Editing a nanobody against Pseudomonas GrlR

The target, the negative regulator GrlR from Pseudomonas (possibly a single domain of it): MKDGLYAVNFKSSSQDFGSGVLSVKNGSVNGGDHGYFYQGQIVKNESKLSGTIQIKQWNRSVPSVFGPIPQFDLPLAGQFEGDNFELQGSIAGQTIKIVGRYLAELV

The starting binder, a nanobody: QVQLVESGGGLVQPRGSLRLSCAASGFTVSKFQVSWYRQAPGKEREMVSTIFVDDDTTNYSDSVKGRFTISRDNAKNTVYLHMNSLKPEDTAVYYCNAFDYKRNPWGQGTQVTVSS

This is the structural model for those sequences.
């Protein structure tokens, strides 16, 4: 998982939670979409990824799509291959998949 | 049913060592990725270490790399976190979590306190 900007999409088996942008620098991740921002750490070993992101609602005009909680920690594990990554976790018994695609270098 | 029980926490002096245990019941722990997490007062829960299924690949956060070691004992259905060179900054409640996308249980945790 190289440093850079990534397009990310959040999905479960029952719904598509939308898309956002995530920056990655030395395992530190920060990003957001029109309703939420994300902050956390993702650690890599070869192709394996694990860590936690915190998800917080910043735009109260957007209904909460992760249940009644405006913020929560999401434990994540997965892998990257080439310029793409896939991470998985769960909240409230639902599996959440996060797919990332490399966009650009950080400035 | 599916349960993870953390134990082995306590009060320890700086530069001391401690071993935490994550005992699984209701499932075979070696079939799942297992992570240790910690949460200090007023802070977010953070990943400390992960042991992956299949090849026992391990991940560590930068804050613990070189000091902590995660391991698994399949005969005891238990994952361990061996903590060495402990610092006051390691004070937190420690949790283990198994990555089953439908069963991602959290336990009560075990308190680790490193005196200053």
């Amino acid at each position: 998982m190289k440093d850079g900007l990534y397009a990310v999409n959040f999905k479960s088996s029952s719904q598509d939670f939308g898309s956002g942008v995530l920056s990655v620098k030395n395992g530190s991740v920060n990003g957001g979409d029109h309703g939420y921002f994300y902050q956390g750490q993702i650690v890599k070993n070869e192709s394996k990824l694990s860590g936690t992101i915190q998800i917080k609602q910043w735009n109260r005009s957007v209904p909460s799509v992760f249940g009644p909680i405006p913020q929560f920690d999401l434990p994540l594990a997965g892998q990257f291959e080439g310029d793409n990554f896939e991470l998985q976790g769960s909240i409230a018994g639902q599996t959440i998949k996060i797919v990332g695609r490399y966009l650009a270098e950080l400035v | 049913q599916v349960q993870l029980v953390e134990s082995g926490g306590g009060l320890v002096q700086p530069r001391g060592s401690l071993r935490l245990s994550c005992a699984a019941s209701g499932f075979t722990v070696s079939k799942f990725q297992v992570s240790w997490y910690r949460q200090a007062p007023g802070k977010e829960r953070e990943m400390v270490s992960t042991i992956f299924v299949d090849d026992d690949t391990t991940n560590y956060s930068d804050s613990v790399k070189g000091r902590f070691t995660i391991s698994r004992d399949n005969a005891k259905n238990t994952v361990y976190l061996h903590m060495n060179s402990l610092k006051p900054e390691d004070t937190a409640v420690y949790y283990c979590n198994a990555f089953d996308y439908k069963r991602n249980p959290w336990g009560q945790g075990t308190q680790v306190t490193v005196s200053s």

The site lies almost entirely on strands of the target. The binder's CDR2 faces the target's V43, N45, K48 and S50, while CDR3 covers the target's P75 to A77 and reaches Q88, S90 and T95. The framework also takes part, with the binder's Y37, M47 and W106 resting on a patch that includes the target's V43, G51 and P75. Residues are numbered sequentially along each chain, not by an antibody scheme.

All structures and outcomes here come from computer prediction and scoring, and none has been confirmed by experiment. Each round edits the binder and compares the result with the parent, meaning the best design so far.

Round 1. Y101T shrinks a CDR3 tyrosine that hydrogen-bonds to the target's Q88 and packs against Q88 and T95. The modelled interface improves, and the edit is carried forward. Threonine keeps only the contact with T95, while the binder's Y37 gains one with the target's T52. The ring is evidently dispensable, and removing it may let the binder settle a little differently.

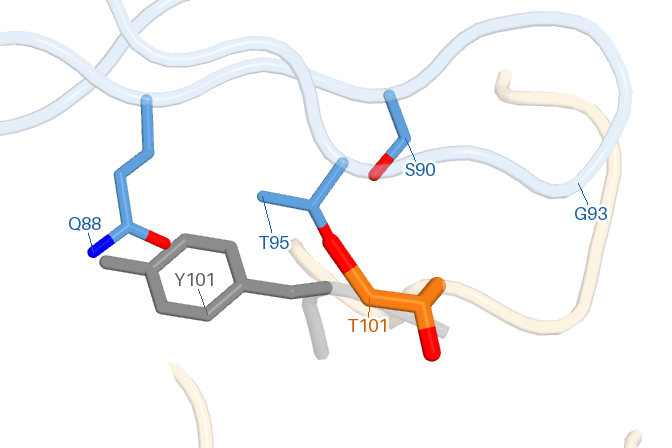
Y101T beside the target's Q88, S90, G93 and T95, with the old side chain in gray, the new one in orange and target residues in blue. These views use one predicted model apiece and draw its polar contacts as dashes; the text goes by what most predictions agree on, which may be fewer bonds.

Round 2. N59L replaces a CDR2 asparagine that lies against the target's V43 and hydrogen-bonds to both the V43 backbone and S50. The edit is predicted to be severely damaging, and the parent stays. No reliable binding arrangement emerges. Leucine is close to asparagine in size, but its side chain makes no hydrogen bonds, so it probably leaves those polar partners unsatisfied.

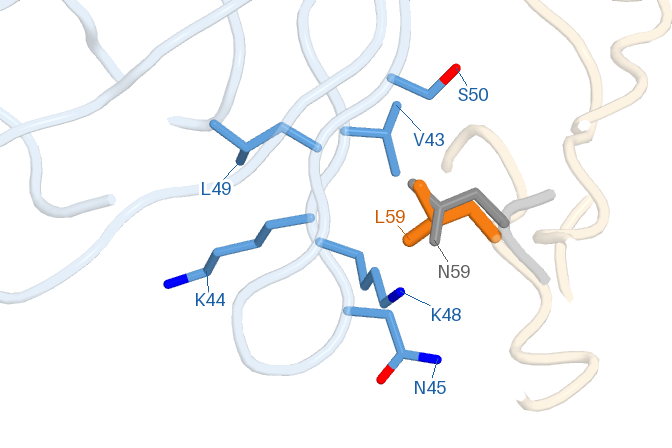
N59L near the target's V43, N45, K48 and S50.

Round 3. F52T and F99L remove two aromatic rings together. In CDR2, F52 lies against the target's K48 and L49, and in CDR3, F99 covers the target's P75, L76 and A77. The pair is far inferior by the score and is dropped. The variant cannot be placed on the target with confidence. Lost nonpolar contact is a plausible cause, but the blame cannot be divided between the edits.

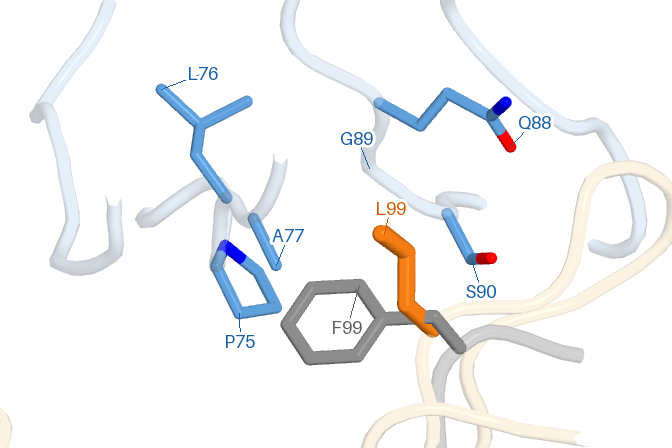
F99L, overlaid on the parent's pose, with the target's P75, L76 and A77.

Round 4. T57D puts a negative charge in CDR2, where threonine rests against the target's K48. This is expected to reduce affinity sharply, so T57 remains. The prediction yields no dependable complex. A nearby lysine does not guarantee a salt bridge, and threonine's branched, partly nonpolar side chain may suit the lysine's hydrocarbon stem better.

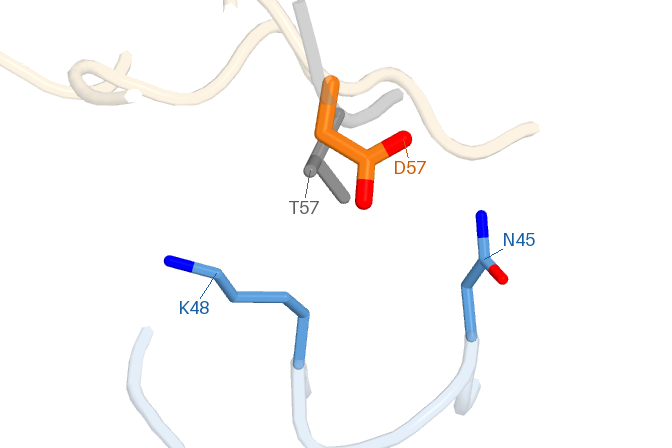
T57D, overlaid on the parent's pose, with the target's N45 and K48.

Round 5. N59A removes the amide that bonds to the target's V43 and S50, while D100N neutralizes a CDR3 aspartate that only grazes the target's S90. The modelled interface deteriorates, and neither edit is kept. A59 touches V43 and K44 without either hydrogen bond, and N100 makes a backbone hydrogen bond to S90. Other contacts shift: the binder's Q33 and M47 gain hydrogen bonds, but its Y37 leaves the target's P75 and its E44 leaves Q54. Losing the bonds at position 59 would fit round 2, though the two edits are not separated here.

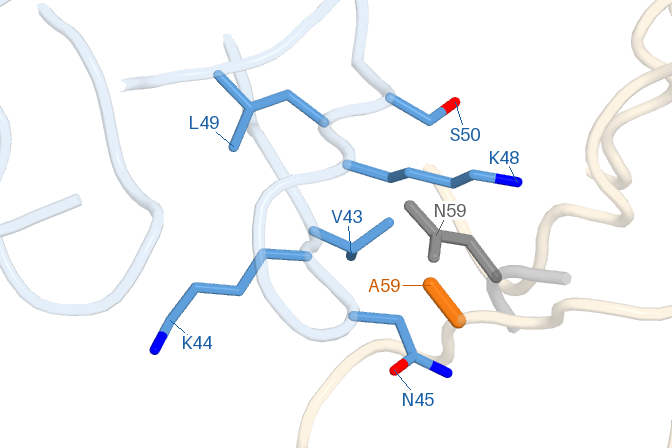
N59A among the target's V43, K44, N45 and S50.

Round 6. T50R brings a long, positive side chain into CDR2, where the binder's threonine touches and hydrogen-bonds to the target's S50. The variant is much inferior by the score and is set aside. Its position on the target is left uncertain. Threonine's short hydroxyl-bearing side chain seems well matched to this close contact, where arginine may simply lack room.

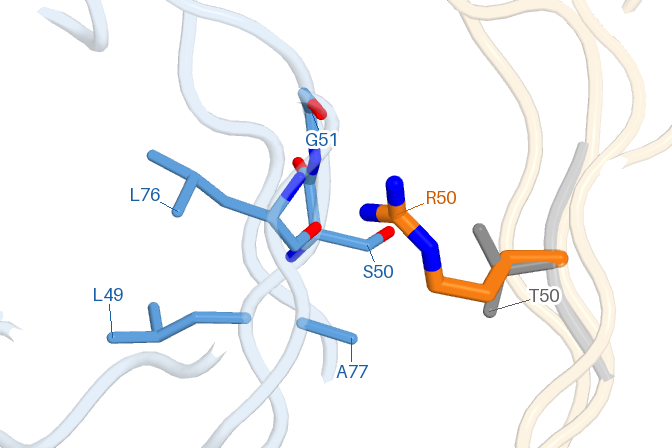
T50R, overlaid on the parent's pose, with the target's L49, S50, G51 and A77.

Round 7. N59D keeps the shape of the asparagine bonded to the target's V43 backbone and S50, but turns its amide into a carboxylate. Predicted affinity falls steeply, and the parent is unchanged. There is no trustworthy structure to inspect. Asparagine both donates and accepts hydrogen bonds, whereas charged aspartate only accepts, so the position may need a donor, a neutral group, or both.

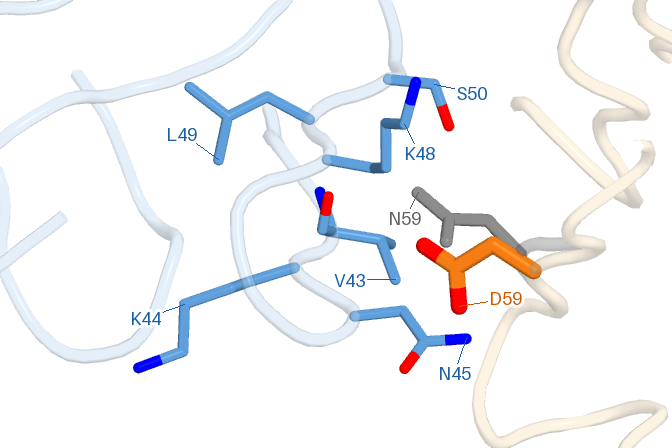
N59D, overlaid on the parent's pose, with the target's V43, N45, K48 and S50.

Round 8. F99I exchanges the CDR3 ring over the target's P75, L76 and A77 for a smaller, branched side chain. The edit is predicted to be advantageous and joins the parent. Isoleucine touches the same three residues. Elsewhere, the binder's F52 gains contact with the target's S50, and the backbone of its K102 hydrogen-bonds to the target's S90. A compact hydrophobe apparently covers this patch well enough and may let neighboring residues draw closer.

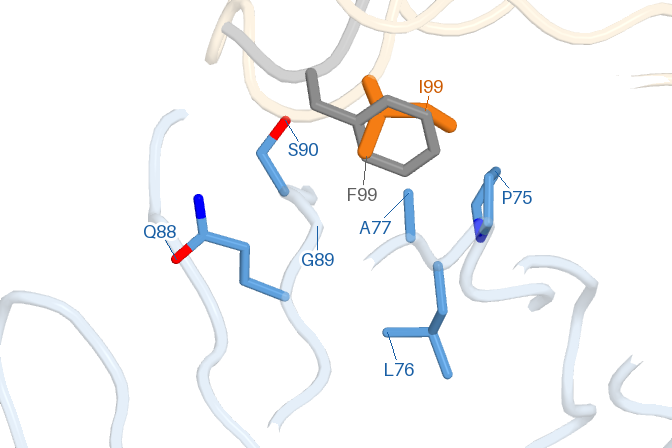
F99I against the target's P75, L76 and A77.

Round 9. D55I places a hydrophobic residue in CDR2, where aspartate makes only glancing contact with the target's K48. The design is heavily penalized by the score, so D55 stays. No convincing complex is predicted. So light a contact does not explain so large a loss, although the aspartate might attract K48 from a distance or help shape the loop.

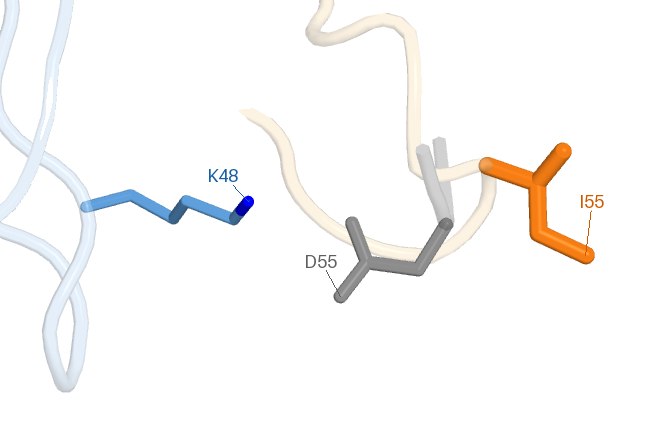
D55I, overlaid on the parent's pose, with the target's K48.

Round 10. T50D puts a carboxylate in place of the binder's hydroxyl bonded to the target's S50, and I99F restores the ring over the target's P75 to A77. Together they are expected to reduce affinity greatly, and both are discarded. The binding arrangement is unresolved. Earlier parents accommodated F99, which makes a charge pressed into the interface at position 50 the likelier cause, but T50D is not tested alone.

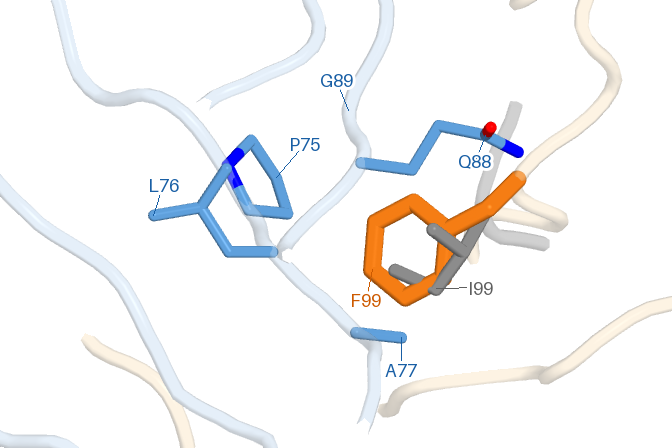
I99F beside the target's P75, L76 and A77.

Round 11. D100S and T101E move a negative charge one step along CDR3. In the current parent, D100 hydrogen-bonds to the target's Q88 and T95 and lies against G89, while T101 only brushes S90. The pair is superior by the score, and both edits are carried forward. S100 retains the bond to Q88, and the backbone of E101 bonds to S90 as the binder's K102 loses its own bond there. The loop may sit more comfortably this way, but the contacts give no clear reason for the gain, and neither edit can be credited alone.

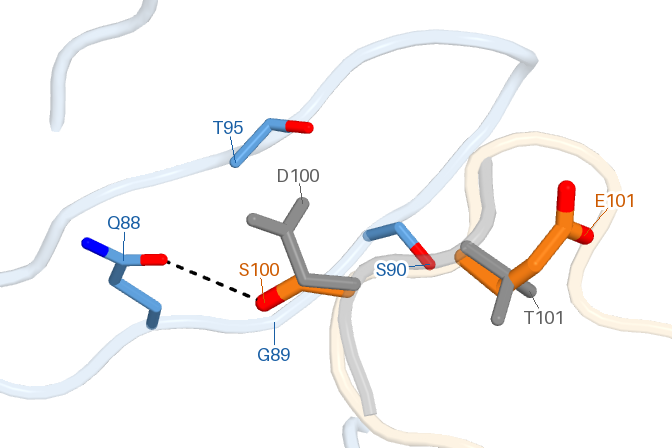
D100S and T101E with the target's Q88, G89, S90 and T95.

Round 12. N97R lengthens and charges a residue at the base of CDR3 that rests on the target's P75. The edit is predicted to be damaging and is not adopted. Arginine still touches P75 but finds no new partner. It may bring bulk and charge to a nonpolar spot with nothing to compensate.

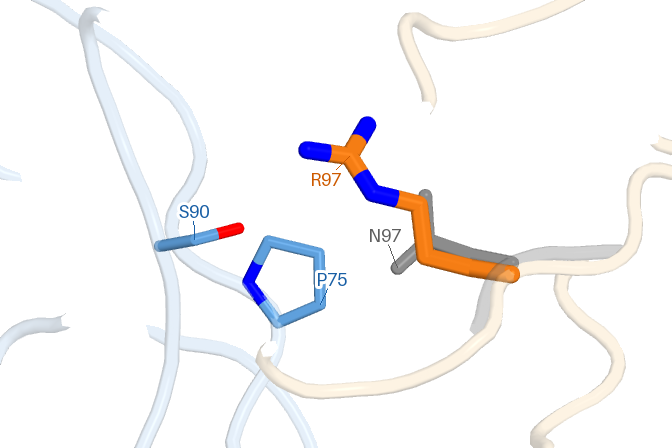
N97R near the target's P75 and S90.

Round 13. F52N replaces the CDR2 ring now lying along the target's K48, L49 and S50, and K102N replaces a CDR3 lysine that skims the target's S90 and G93 to T95. The modelled interface deteriorates badly, and the parent stands. No binding mode is predicted with confidence. As in round 3, a large loss accompanies removal of F52, which suggests that its broad nonpolar face matters, though both rounds include a second edit.

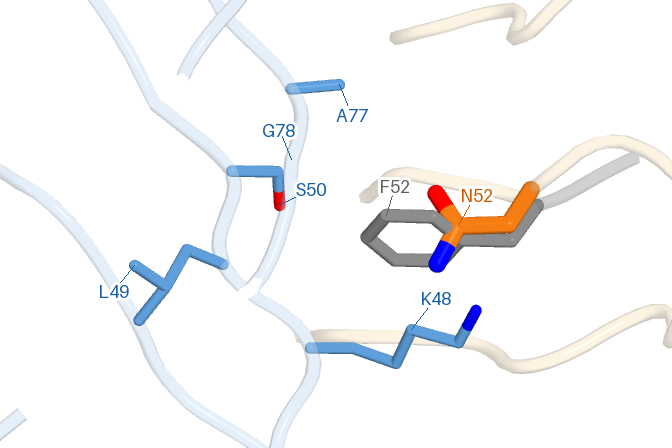
F52N, overlaid on the parent's pose, with the target's K48, L49 and S50.

Round 14. N59M offers a long, flexible, nonpolar side chain in place of the amide bonded to the target's V43 and S50. It is far inferior by the score, so N59 is retained. Methionine touches more of the target, spanning V43 to N45 and K48 to S50, but makes neither hydrogen bond. The binder's T58 also loses its backbone bond to N45, and its F52 loses contact with L49 and S50. The extra bulk seems to disturb CDR2, and wider contact does not appear to replace well-placed polar bonds.

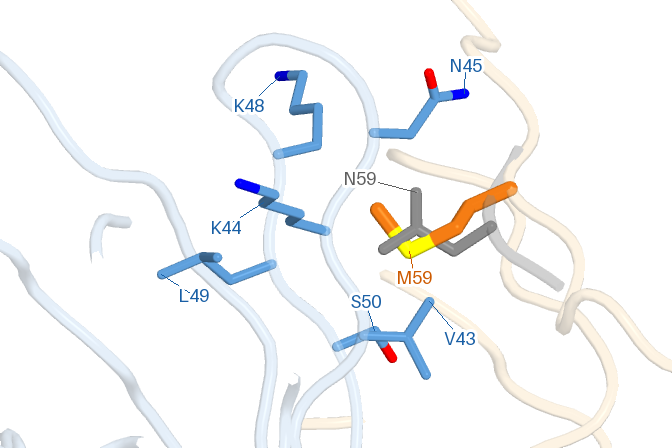
N59M among the target's V43, K44, N45, K48, L49 and S50.

Round 15. D55N removes the charge from a CDR2 aspartate that, in the current parent, forms a salt bridge with the target's K48. This is expected to reduce affinity drastically and is not kept. The variant has no credible placement on the target. Because asparagine nearly matches aspartate in shape, the negative charge is probably part of what this position needs.

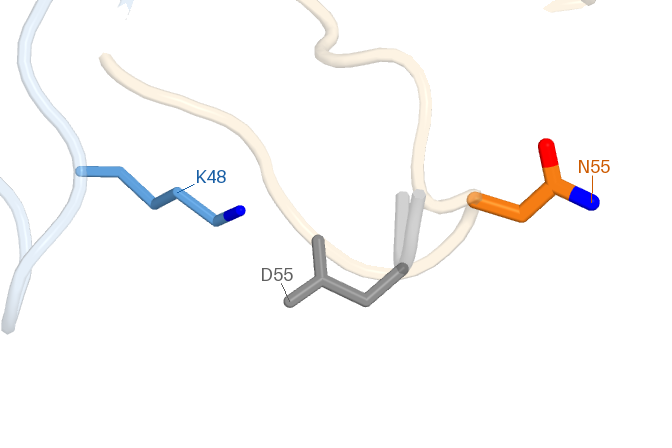
D55N, overlaid on the parent's pose, with the target's K48.

Round 16. K102L makes a CDR3 residue hydrophobic where lysine lightly touches the target's S90, G93, Q94 and T95. The edit is predicted to be tolerated, with essentially no change, and the parent keeps K102. Leucine packs against G93, Q94 and T95 without evident benefit. This edge of the site seems permissive, which adds to the suspicion that F52N drives the loss in round 13.

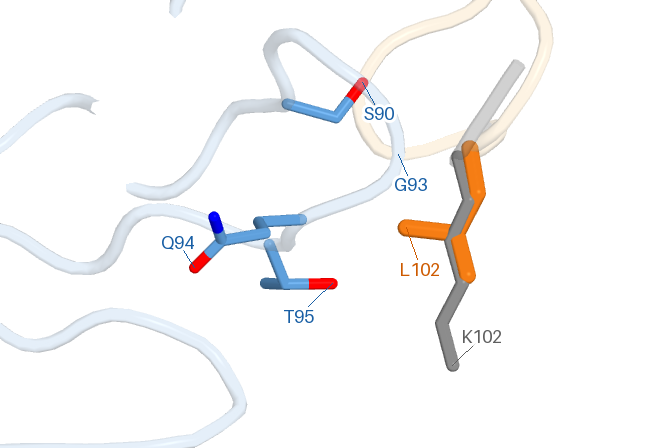
K102L beside the target's S90, G93, Q94 and T95.

Round 17. D55E lengthens the acid paired with the target's K48, and T57K puts a positive charge where threonine lies against that same lysine. The combination is predicted to be very damaging, and both edits are left behind. It gives no reliable complex. Repulsion between the lysines or a misplaced carboxylate could be responsible, and this round cannot distinguish them.

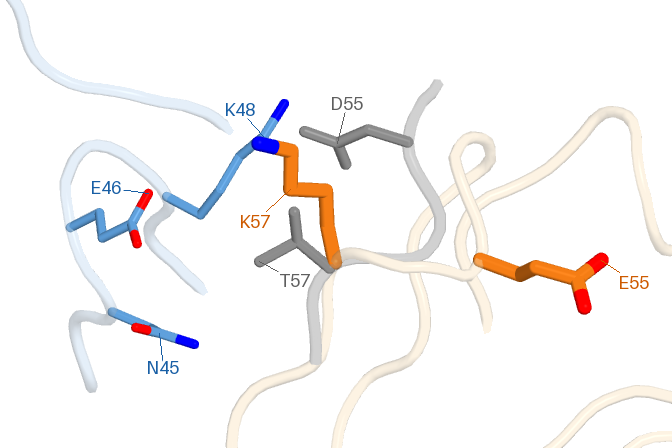
D55E and T57K, overlaid on the parent's pose, with the target's N45, E46 and K48.

Round 18. D55E alone preserves the charge of the binder's salt bridge to the target's K48 while adding one methylene group. The modelled interface deteriorates sharply, and the parent is retained. Again the complex is too uncertain to interpret. This edit is enough to account for round 17, leaving the effect of T57K unknown. With isoleucine, asparagine and glutamate all disfavored, position 55 appears to need both the charge and the short reach of aspartate.

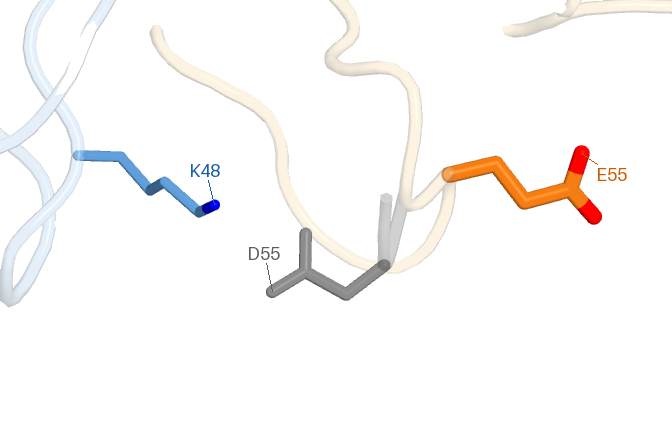
D55E, overlaid on the parent's pose, with the target's K48.

The best design overall is the parent from round 11: QVQLVESGGGLVQPRGSLRLSCAASGFTVSKFQVSWYRQAPGKEREMVSTIFVDDDTTNYSDSVKGRFTISRDNAKNTVYLHMNSLKPEDTAVYYCNAISEKRNPWGQGTQVTVSS

It differs from the start by F99I, D100S and Y101E, the last reached by way of threonine. It is far superior to the start by the score, although its predicted interface carries only moderate confidence.

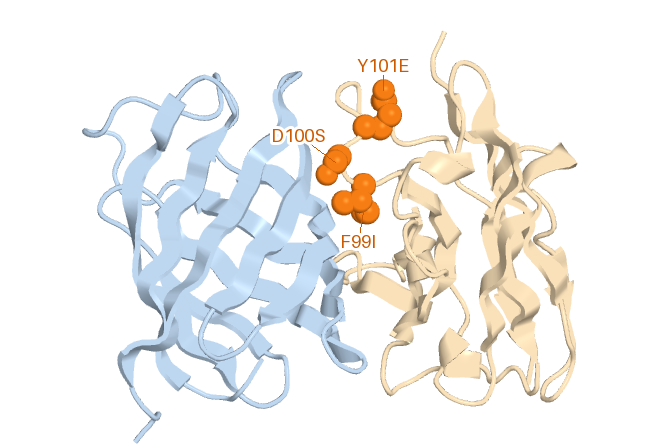
The whole final complex, with the target in pale blue, the binder in pale orange and the side chains that differ from the start as orange spheres.

Against the target's V43 to S50, the predictions favor leaving CDR2 as it is. The binder's N59 supplies a neutral amide for the V43 backbone and S50, its T50 a small hydroxyl for the target's S50, and its D55 a short acid for K48. The binder's T57 rests on that lysine too, and its F52 probably needs to remain a broad nonpolar side chain, though it is never edited alone.

Over the target's P75 to A77, the predictions favor isoleucine at binder position 99 and asparagine over arginine at 97, flanked by the untested framework residues Y37 and W106. Near the target's Q88 and S90, they favor S100 and E101 as a pair, with a side-chain hydrogen bond to Q88 and a backbone bond to S90. Position 101 needs no aromatic ring, and 102 accepts lysine or leucine.

The changes they disfavor are hydrophobic or acidic replacements for the binder's N59, bulk or charge at its position 50, aspartate at 57, and even conservative substitutions for D55. On this target, the predicted gains come from adjusting CDR3 while preserving the closely matched contacts of CDR2.